Side-chain edits to a minibinder against a Chitinophagaceae peptidyl-prolyl cis-trans isomerase

The target is a peptidyl-prolyl cis-trans isomerase from Chitinophagaceae, with the sequence: MKRTALCLLAAVTVTLAANAQTKKPVAKPGIKTPAAPAKSVPAAPVLKNSTDSFSYAVGCNIATSMKQQGITNVNAAMLQKAIDDVLRGRPRLLNDEQANIALQTKMEEISNQKSSGEKIKGEAFLASNKKKAGVTVLPNGLQYEVLQSGAANGAKPTVEDTVVVHYVGTLIDGTKFDASTDRGEPAEFPLGGVIRGWTEILQLMKVGDKWKVAIPSQLAYGDRGAGGAIPPGATLVFEIELLNIKPAVK

The starting design is a helical minibinder of 70 residues: DEEELRIFEAFAEEQLKKYEGGSPEERDQAIDSMDRLLQFFLNLNPGDEELKKRFRQAHAYFRLIMPPRD

The site on the target combines a largely aromatic surface (Tyr167, Phe177, Phe189, Ile195, Trp198 and Tyr221) with a charged stretch (Lys176, Asp178, Asp182 and Arg183) and a glycine-rich loop following Arg224. All structures and binding effects described here are computed predictions, and none has been measured.

The binder's third helix lays Ala60, Tyr61, Arg63, Leu64 and Ile65 against the aromatic surface, and Pro67 and Pro68 continue the contact from the loop beyond. On its second helix, Asp28, Ile31 and Asp32 gather around target Arg224. Each round edits the current lead, meaning the best design so far, and is judged against it.

Round 1 combines Ile31→Leu, Gln57→Arg, His59→Ala and Ile65→Arg, and predicted affinity falls. Leu31 still rests against target Arg224, and Arg65 keeps the contact with target Phe189 while reaching Pro190. Arg57 replaces a glancing contact with a salt bridge to target Asp182, but brings its positive charge close to Lys176. Ala59 gives up the histidine's packing on target Ala226. Repulsion or lost packing may outweigh the new bridge, though the edits cannot be separated.

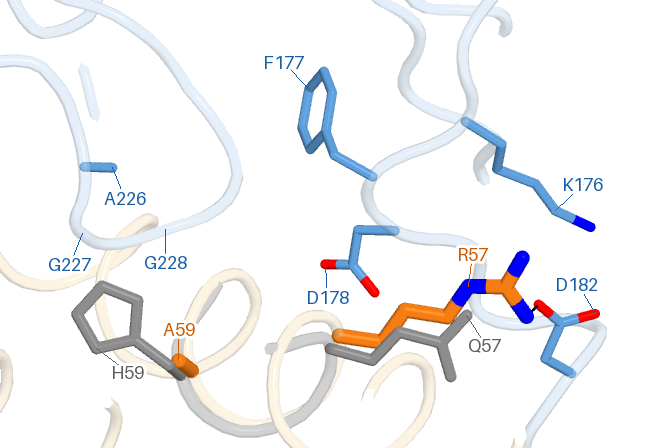
Gln57→Arg and His59→Ala near target Lys176, Asp182 and Ala226, with old side chains gray, new ones orange and target residues blue. Throughout, dashed lines are the polar contacts of just the one model drawn; a bond that most other predictions lack is treated as absent in the text.

Round 2 makes Leu5→Phe, Asp35→Phe, Leu42→Tyr and Ile65→Arg, giving a much poorer predicted binder. The variant cannot be placed reliably on the target, so its contacts are unknown. In the current lead, Leu5 and Leu42 make no lasting contact, Asp35 grazes target Gly227, and Ile65 lies against target Phe189. Arg65 also appeared in round 1, but both times with other edits, so its own effect is unresolved.

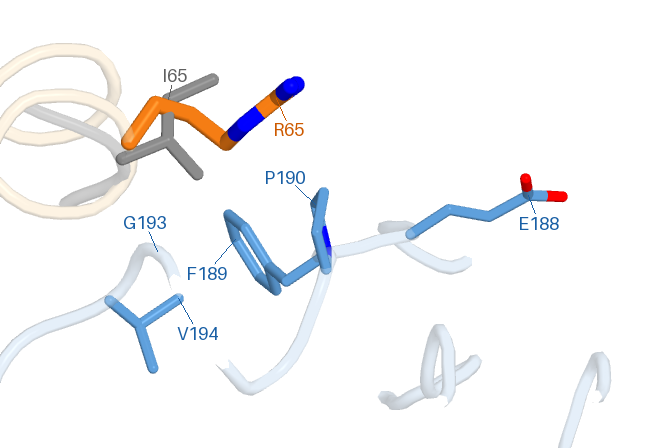
Ile65→Arg beside target Phe189, Pro190 and Val194.

In round 3 the only edit is Arg36→Glu, and predicted affinity is far lower. Arg36 touches Cys7 near the target's amino terminus, whereas the glutamate variant has no dependable bound arrangement. Reversing the charge makes an already acidic helix more negative, but the modest original contact does not explain so large a loss.

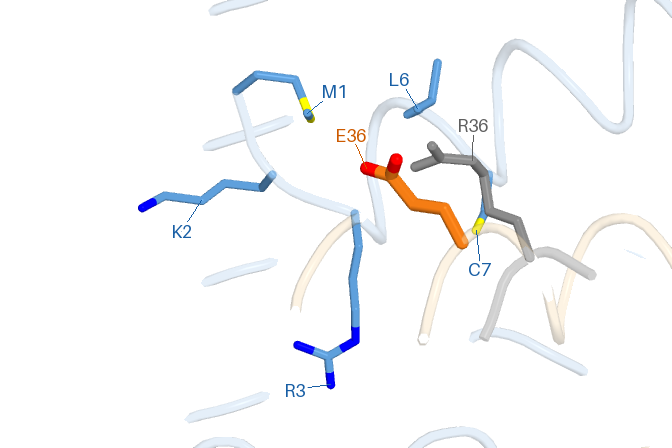
Arg36→Glu with target Arg3, Leu6 and Cys7.

Round 4 introduces Arg36→Trp, Leu38→Asn, Asn43→Thr and Tyr61→Arg, a set that is expected to hurt. Trp36 meets target Leu6 in place of Cys7, Thr43 picks up target Val14, and position 38 stays marginal. Arg61 retains contact with target Phe189 and adds a backbone hydrogen bond to Asp178, but sits near the like charge of Arg183. Trading an aromatic ring for a cation there is a plausible cost, although it is not tested alone.

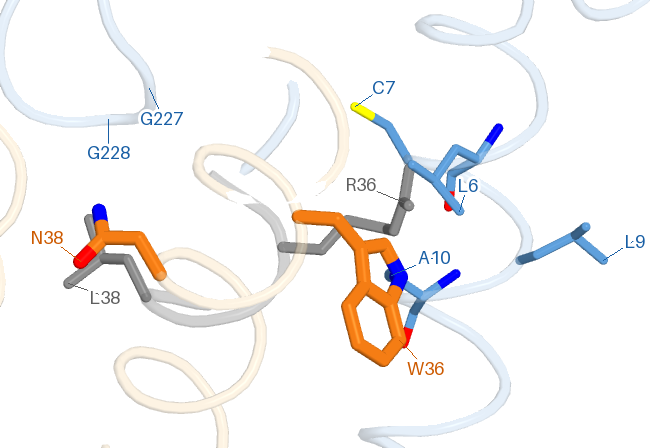
Arg36→Trp and Leu38→Asn with target Leu6, Cys7, Gly227 and Gly228.

With Arg36→Lys, Ala60→Lys, Tyr61→Ile and Leu64→Ile in round 5, predicted affinity falls steeply, and no convincing complex emerges. In the current lead, Leu64 nestles among target Tyr167, Phe189, Ile195 and Trp198, while its backbone hydrogen-bonds to Ile195 and Tyr221. Isoleucine branches closer to the backbone and could disturb that fit. A charged Lys60 against target Phe177, or the loss of the ring at binder position 61, could also contribute.

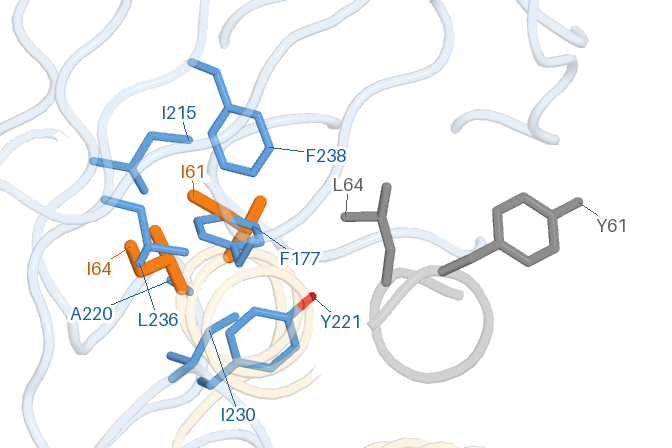
Leu64→Ile and Tyr61→Ile, overlaid on the current lead's pose, with target Phe177, Tyr221 and Phe238.

Round 6 tries Asp35→Phe, Gln57→Phe, Tyr61→Arg and Pro67→Ser, and the result is a far poorer predicted binder whose position on the target is uncertain. Binder Pro67 ordinarily lies along target Gly193, Val194 and Ile195. Serine offers less nonpolar surface and a more flexible backbone, which may loosen that contact, but any of the accompanying edits might share responsibility.

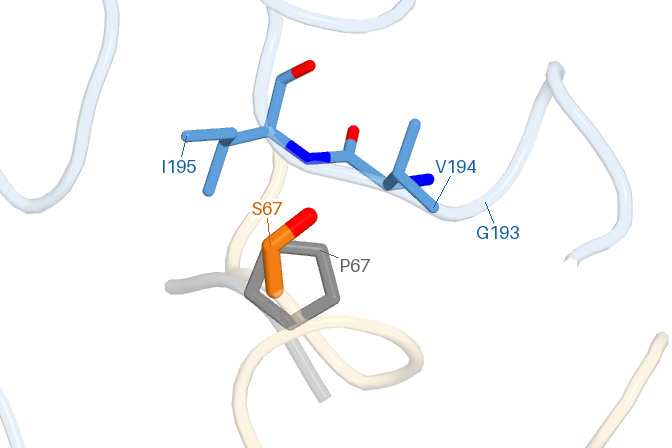
Pro67→Ser next to target Gly193, Val194 and Ile195.

Round 7 tests Ile31→Trp alone, which is expected to hurt greatly. Ile31 leans on target Arg224 amid the salt bridges from binder Asp28 and Asp32. The variant yields no trustworthy placement, so the cause must be inferred: a bulky indole may crowd the arginine away from its acidic partners.

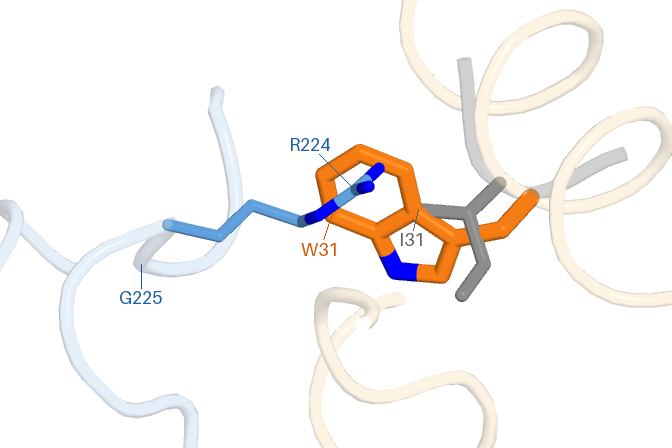
Ile31→Trp, superimposed on the current lead's pose, beside target Arg224 and Gly225.

The edit in round 8 is Arg63→Lys, and predicted affinity is much lower. Arg63 packs against target Tyr221 and Ala226 and hydrogen-bonds to the backbone of Gly225, while the lysine variant has no well-defined binding mode. Since the charge is unchanged, the position probably depends on arginine's reach and on its flat guanidinium group, which can pack and donate hydrogen bonds at once.

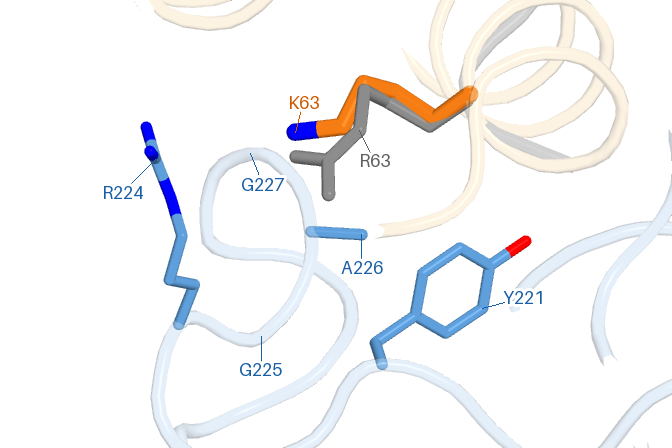
Arg63→Lys among target Tyr221, Gly225 and Ala226.

Round 9 brings Glu4→His, Glu20→Arg, Ala60→His and Tyr61→Phe, and predicted affinity rises sharply. Ala60 touches only target Phe177 and Asp178. His60 keeps those neighbors, extends to Tyr221 and Phe238, and hydrogen-bonds to Asp178 and Tyr221. An imidazole seems well suited to a recess with both aromatic walls and polar groups. Nearby, binder Gln57 settles against target Asp178, and binder Lys53 forms a salt bridge with target Asp182, although it also approaches Lys176.

Phe61 rests on target Phe189 as the tyrosine did, and binder positions 4 and 20 have no persistent contact before or after. The contacts therefore point to His60, but no variant isolates it. All four edits are carried forward in the new lead.

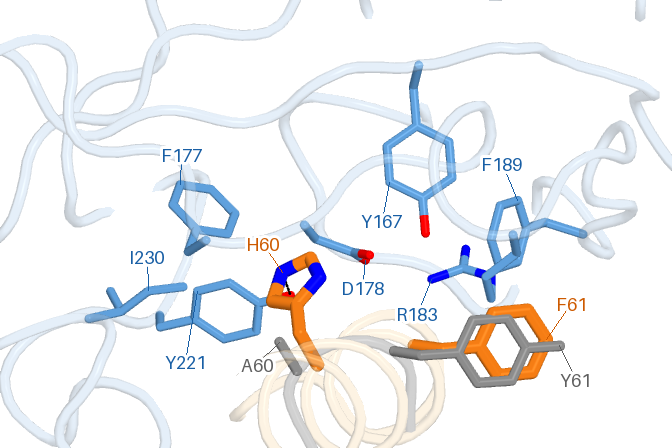
Ala60→His and Tyr61→Phe with target Phe177, Asp178, Phe189 and Tyr221.

Round 10 applies Asp28→Glu, producing a much poorer predicted binder. Glu28 preserves the salt bridge to target Arg224, while binder Asp35 leaves target Gly227 and also pairs with that arginine. The extra methylene may shift how the helix sits against the loop, but the contacts do not account for the size of the drop. An additional salt bridge evidently does not guarantee higher predicted affinity.

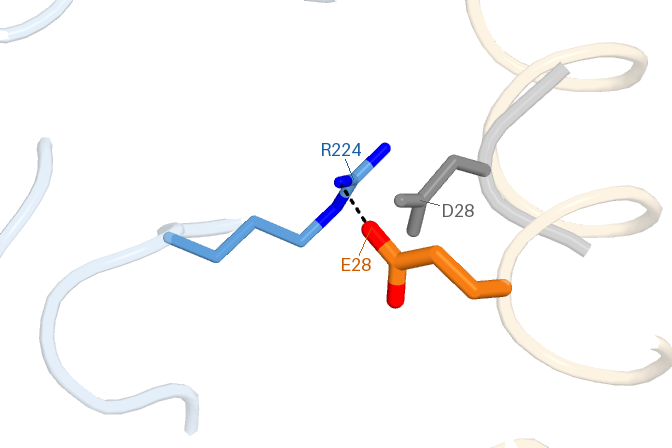
Asp28→Glu beside target Arg224.

In round 11, Asp28→Pro, Leu38→Glu, Phe61→Glu and Arg69→Glu together are expected to hurt severely, and the binder finds no reliable seat. Proline removes a carboxylate that pairs with target Arg224 and may distort the helix. Glu61 puts a charge where a ring lay against target Phe189. Both look more suspect than the edits at binder positions 38 and 69, which have little or no contact in the current lead.

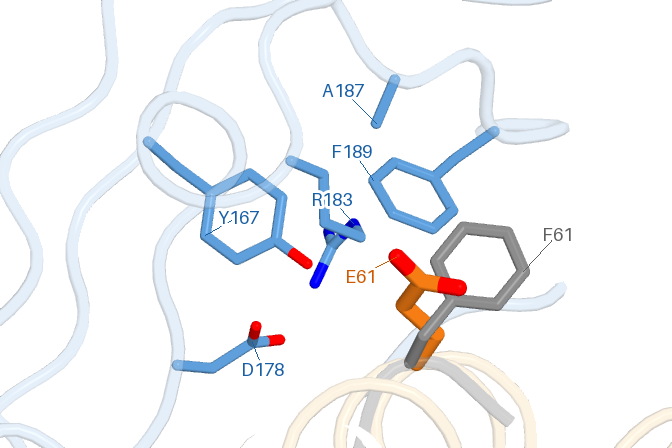
Phe61→Glu, laid onto the current lead's pose, near target Tyr167, Arg183 and Phe189.

Round 12 combines Gln29→Val, Asp35→Leu, Arg36→Asn and Gln57→Ser, and predicted affinity is far lower. In the current lead, Gln29 brushes target Arg3, Asp35 and Arg36 touch target Gly227 and Cys7 respectively, and Gln57 hydrogen-bonds to target Asp182. The variant's placement is too uncertain to show which of these contacts matters.

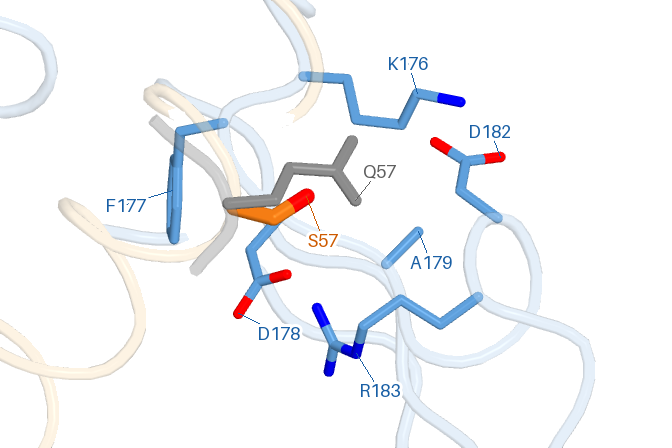
Gln57→Ser, overlaid on the current lead's pose, with target Asp178, Asp182 and Arg183.

Round 13 makes the single edit Ile65→Gln, and predicted affinity is higher. Glutamine lies against target Phe189 as isoleucine did, and a close approach between the positive charges of binder Arg63 and target Arg224 disappears. Glutamine's methylenes may supply enough packing while its amide better tolerates solvent, though the local contacts do not settle the reason. Gln65 joins the current lead.

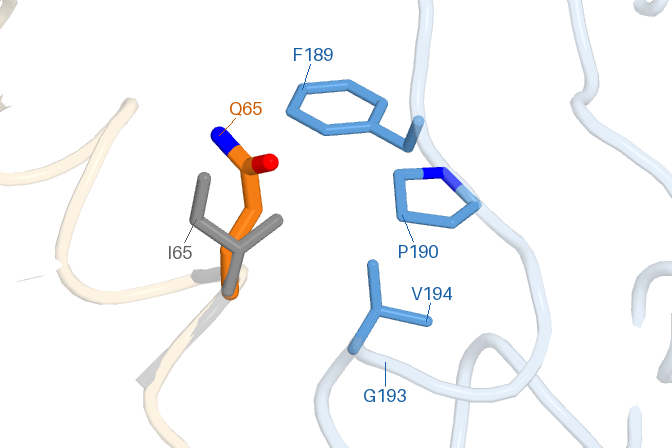
Ile65→Gln beside target Phe189 and Pro190.

Round 14 returns to Arg36→Glu, now in this newer background, and predicted affinity falls. Here Arg36 has no stable partner on the target, whereas in the variant both Glu36 and binder Asp32 form salt bridges with target Arg3. Those apparent gains leave the loss unexplained. It is milder than in round 3, but glutamate is disfavored in both backgrounds.

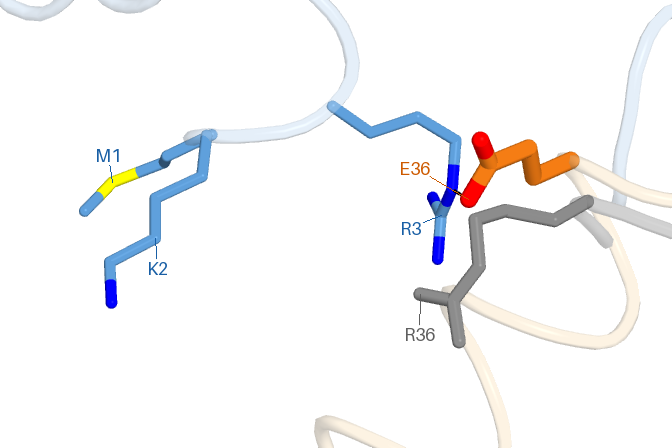
Arg36→Glu with target Met1, Lys2 and Arg3.

With Gln57→Ser alone in round 15, predicted affinity is essentially unchanged. Gln57 packs against target Asp178 and Asp182 and hydrogen-bonds to Asp182 and the backbone of Ala179. Serine bonds instead to target Asp178 and Arg183, apparently an even exchange. This suggests that the loss in round 12 involved the second-helix edits, although the background differs at position 65. The current lead keeps Gln57.

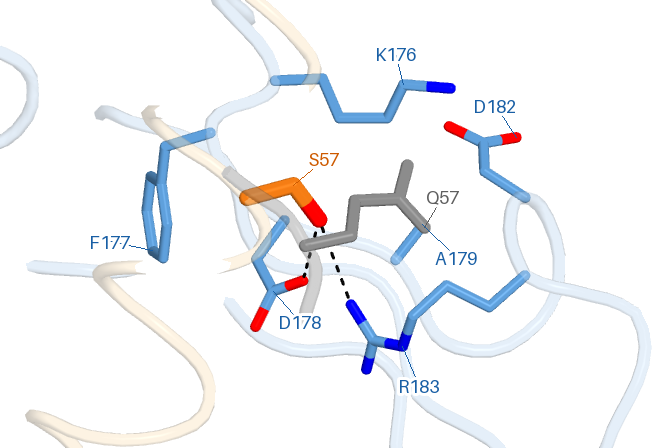
Gln57→Ser among target Asp178, Ala179, Asp182 and Arg183.

Round 16 introduces Asp35→His, Gln57→Asn, His60→Glu and Leu64→Arg, giving a far poorer predicted binder with no credible bound structure. Glu60 would set a carboxylate beside target Asp178, where histidine supplies a hydrogen bond and ring packing. Arg64 would push a charge among target Phe189, Ile195 and Trp198. Either mismatch could be costly, but neither is separated from the other edits.

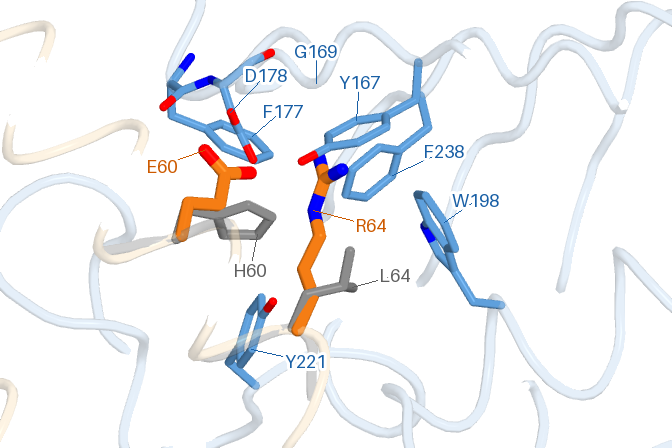
Leu64→Arg and His60→Glu, superimposed on the current lead's pose, with target Phe177, Asp178, Trp198 and Tyr221.

Round 17 tests Gln57→Met, and predicted affinity stays about level. Methionine keeps the packing against target Asp178 and Asp182 but makes none of glutamine's hydrogen bonds. Taken with the serine result, this implies that those bonds add little net benefit, perhaps because water competes for the same groups. The edit is not retained.

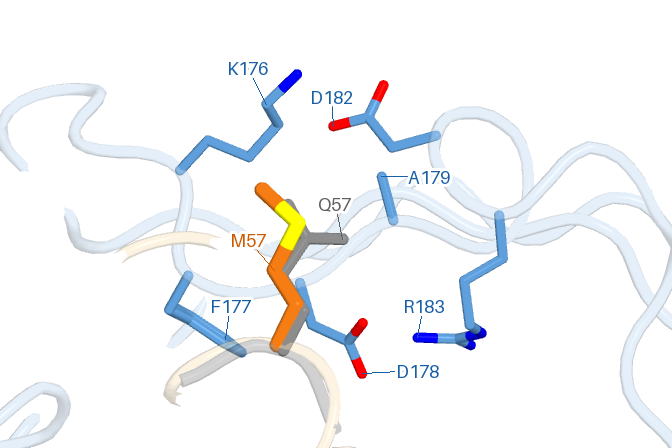
Gln57→Met near target Asp178, Ala179 and Asp182.

The best design overall comes from round 13. It carries Glu4→His, Glu20→Arg, Ala60→His, Tyr61→Phe and Ile65→Gln, has a confidently modelled interface, and is a far better predicted binder than the starting design.

Its sequence is: DEEHLRIFEAFAEEQLKKYRGGSPEERDQAIDSMDRLLQFFLNLNPGDEELKKRFRQAHHFFRLQMPPRD

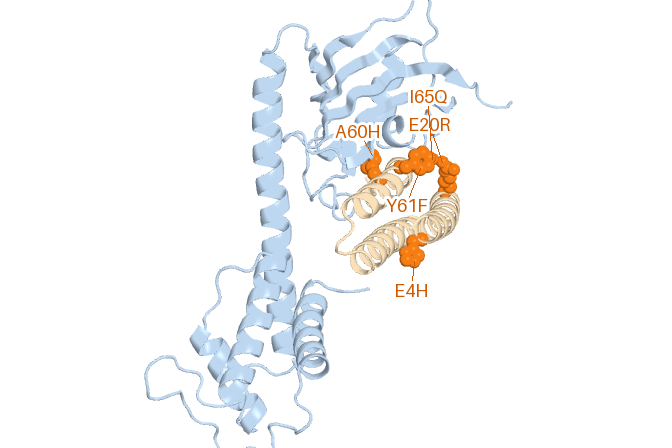
The whole final complex, with the target pale blue, the binder pale orange and side chains that differ from the start shown as orange spheres.

Against this target, the predictions favor a third helix that matches the aromatic surface while satisfying its polar groups. In the best design, binder His60 packs among target Phe177, Tyr221 and Phe238 and bonds to Asp178, Phe61 covers target Phe189, and Leu64 sits against target Ile195 and Trp198, with binder Pro67 and Pro68 extending the contact. Support for these choices comes from modelled contacts and combined edits. Single edits speak more directly, favoring arginine over lysine at binder position 63 and glutamine over isoleucine at 65, while position 57 accepts glutamine, serine or methionine about equally.

On the second helix, the predictions favor short acidic side chains and a moderately sized aliphatic one around target Arg224, as Asp28, Asp32 and Ile31 provide. They argue against glutamate at binder positions 28 and 36, tryptophan at 31 and, less directly, charged replacements at 60, 61 and 64. Shape appears to matter at least as much as charge, since edits that preserve charge can sharply lower predicted affinity, and new salt bridges need not raise it.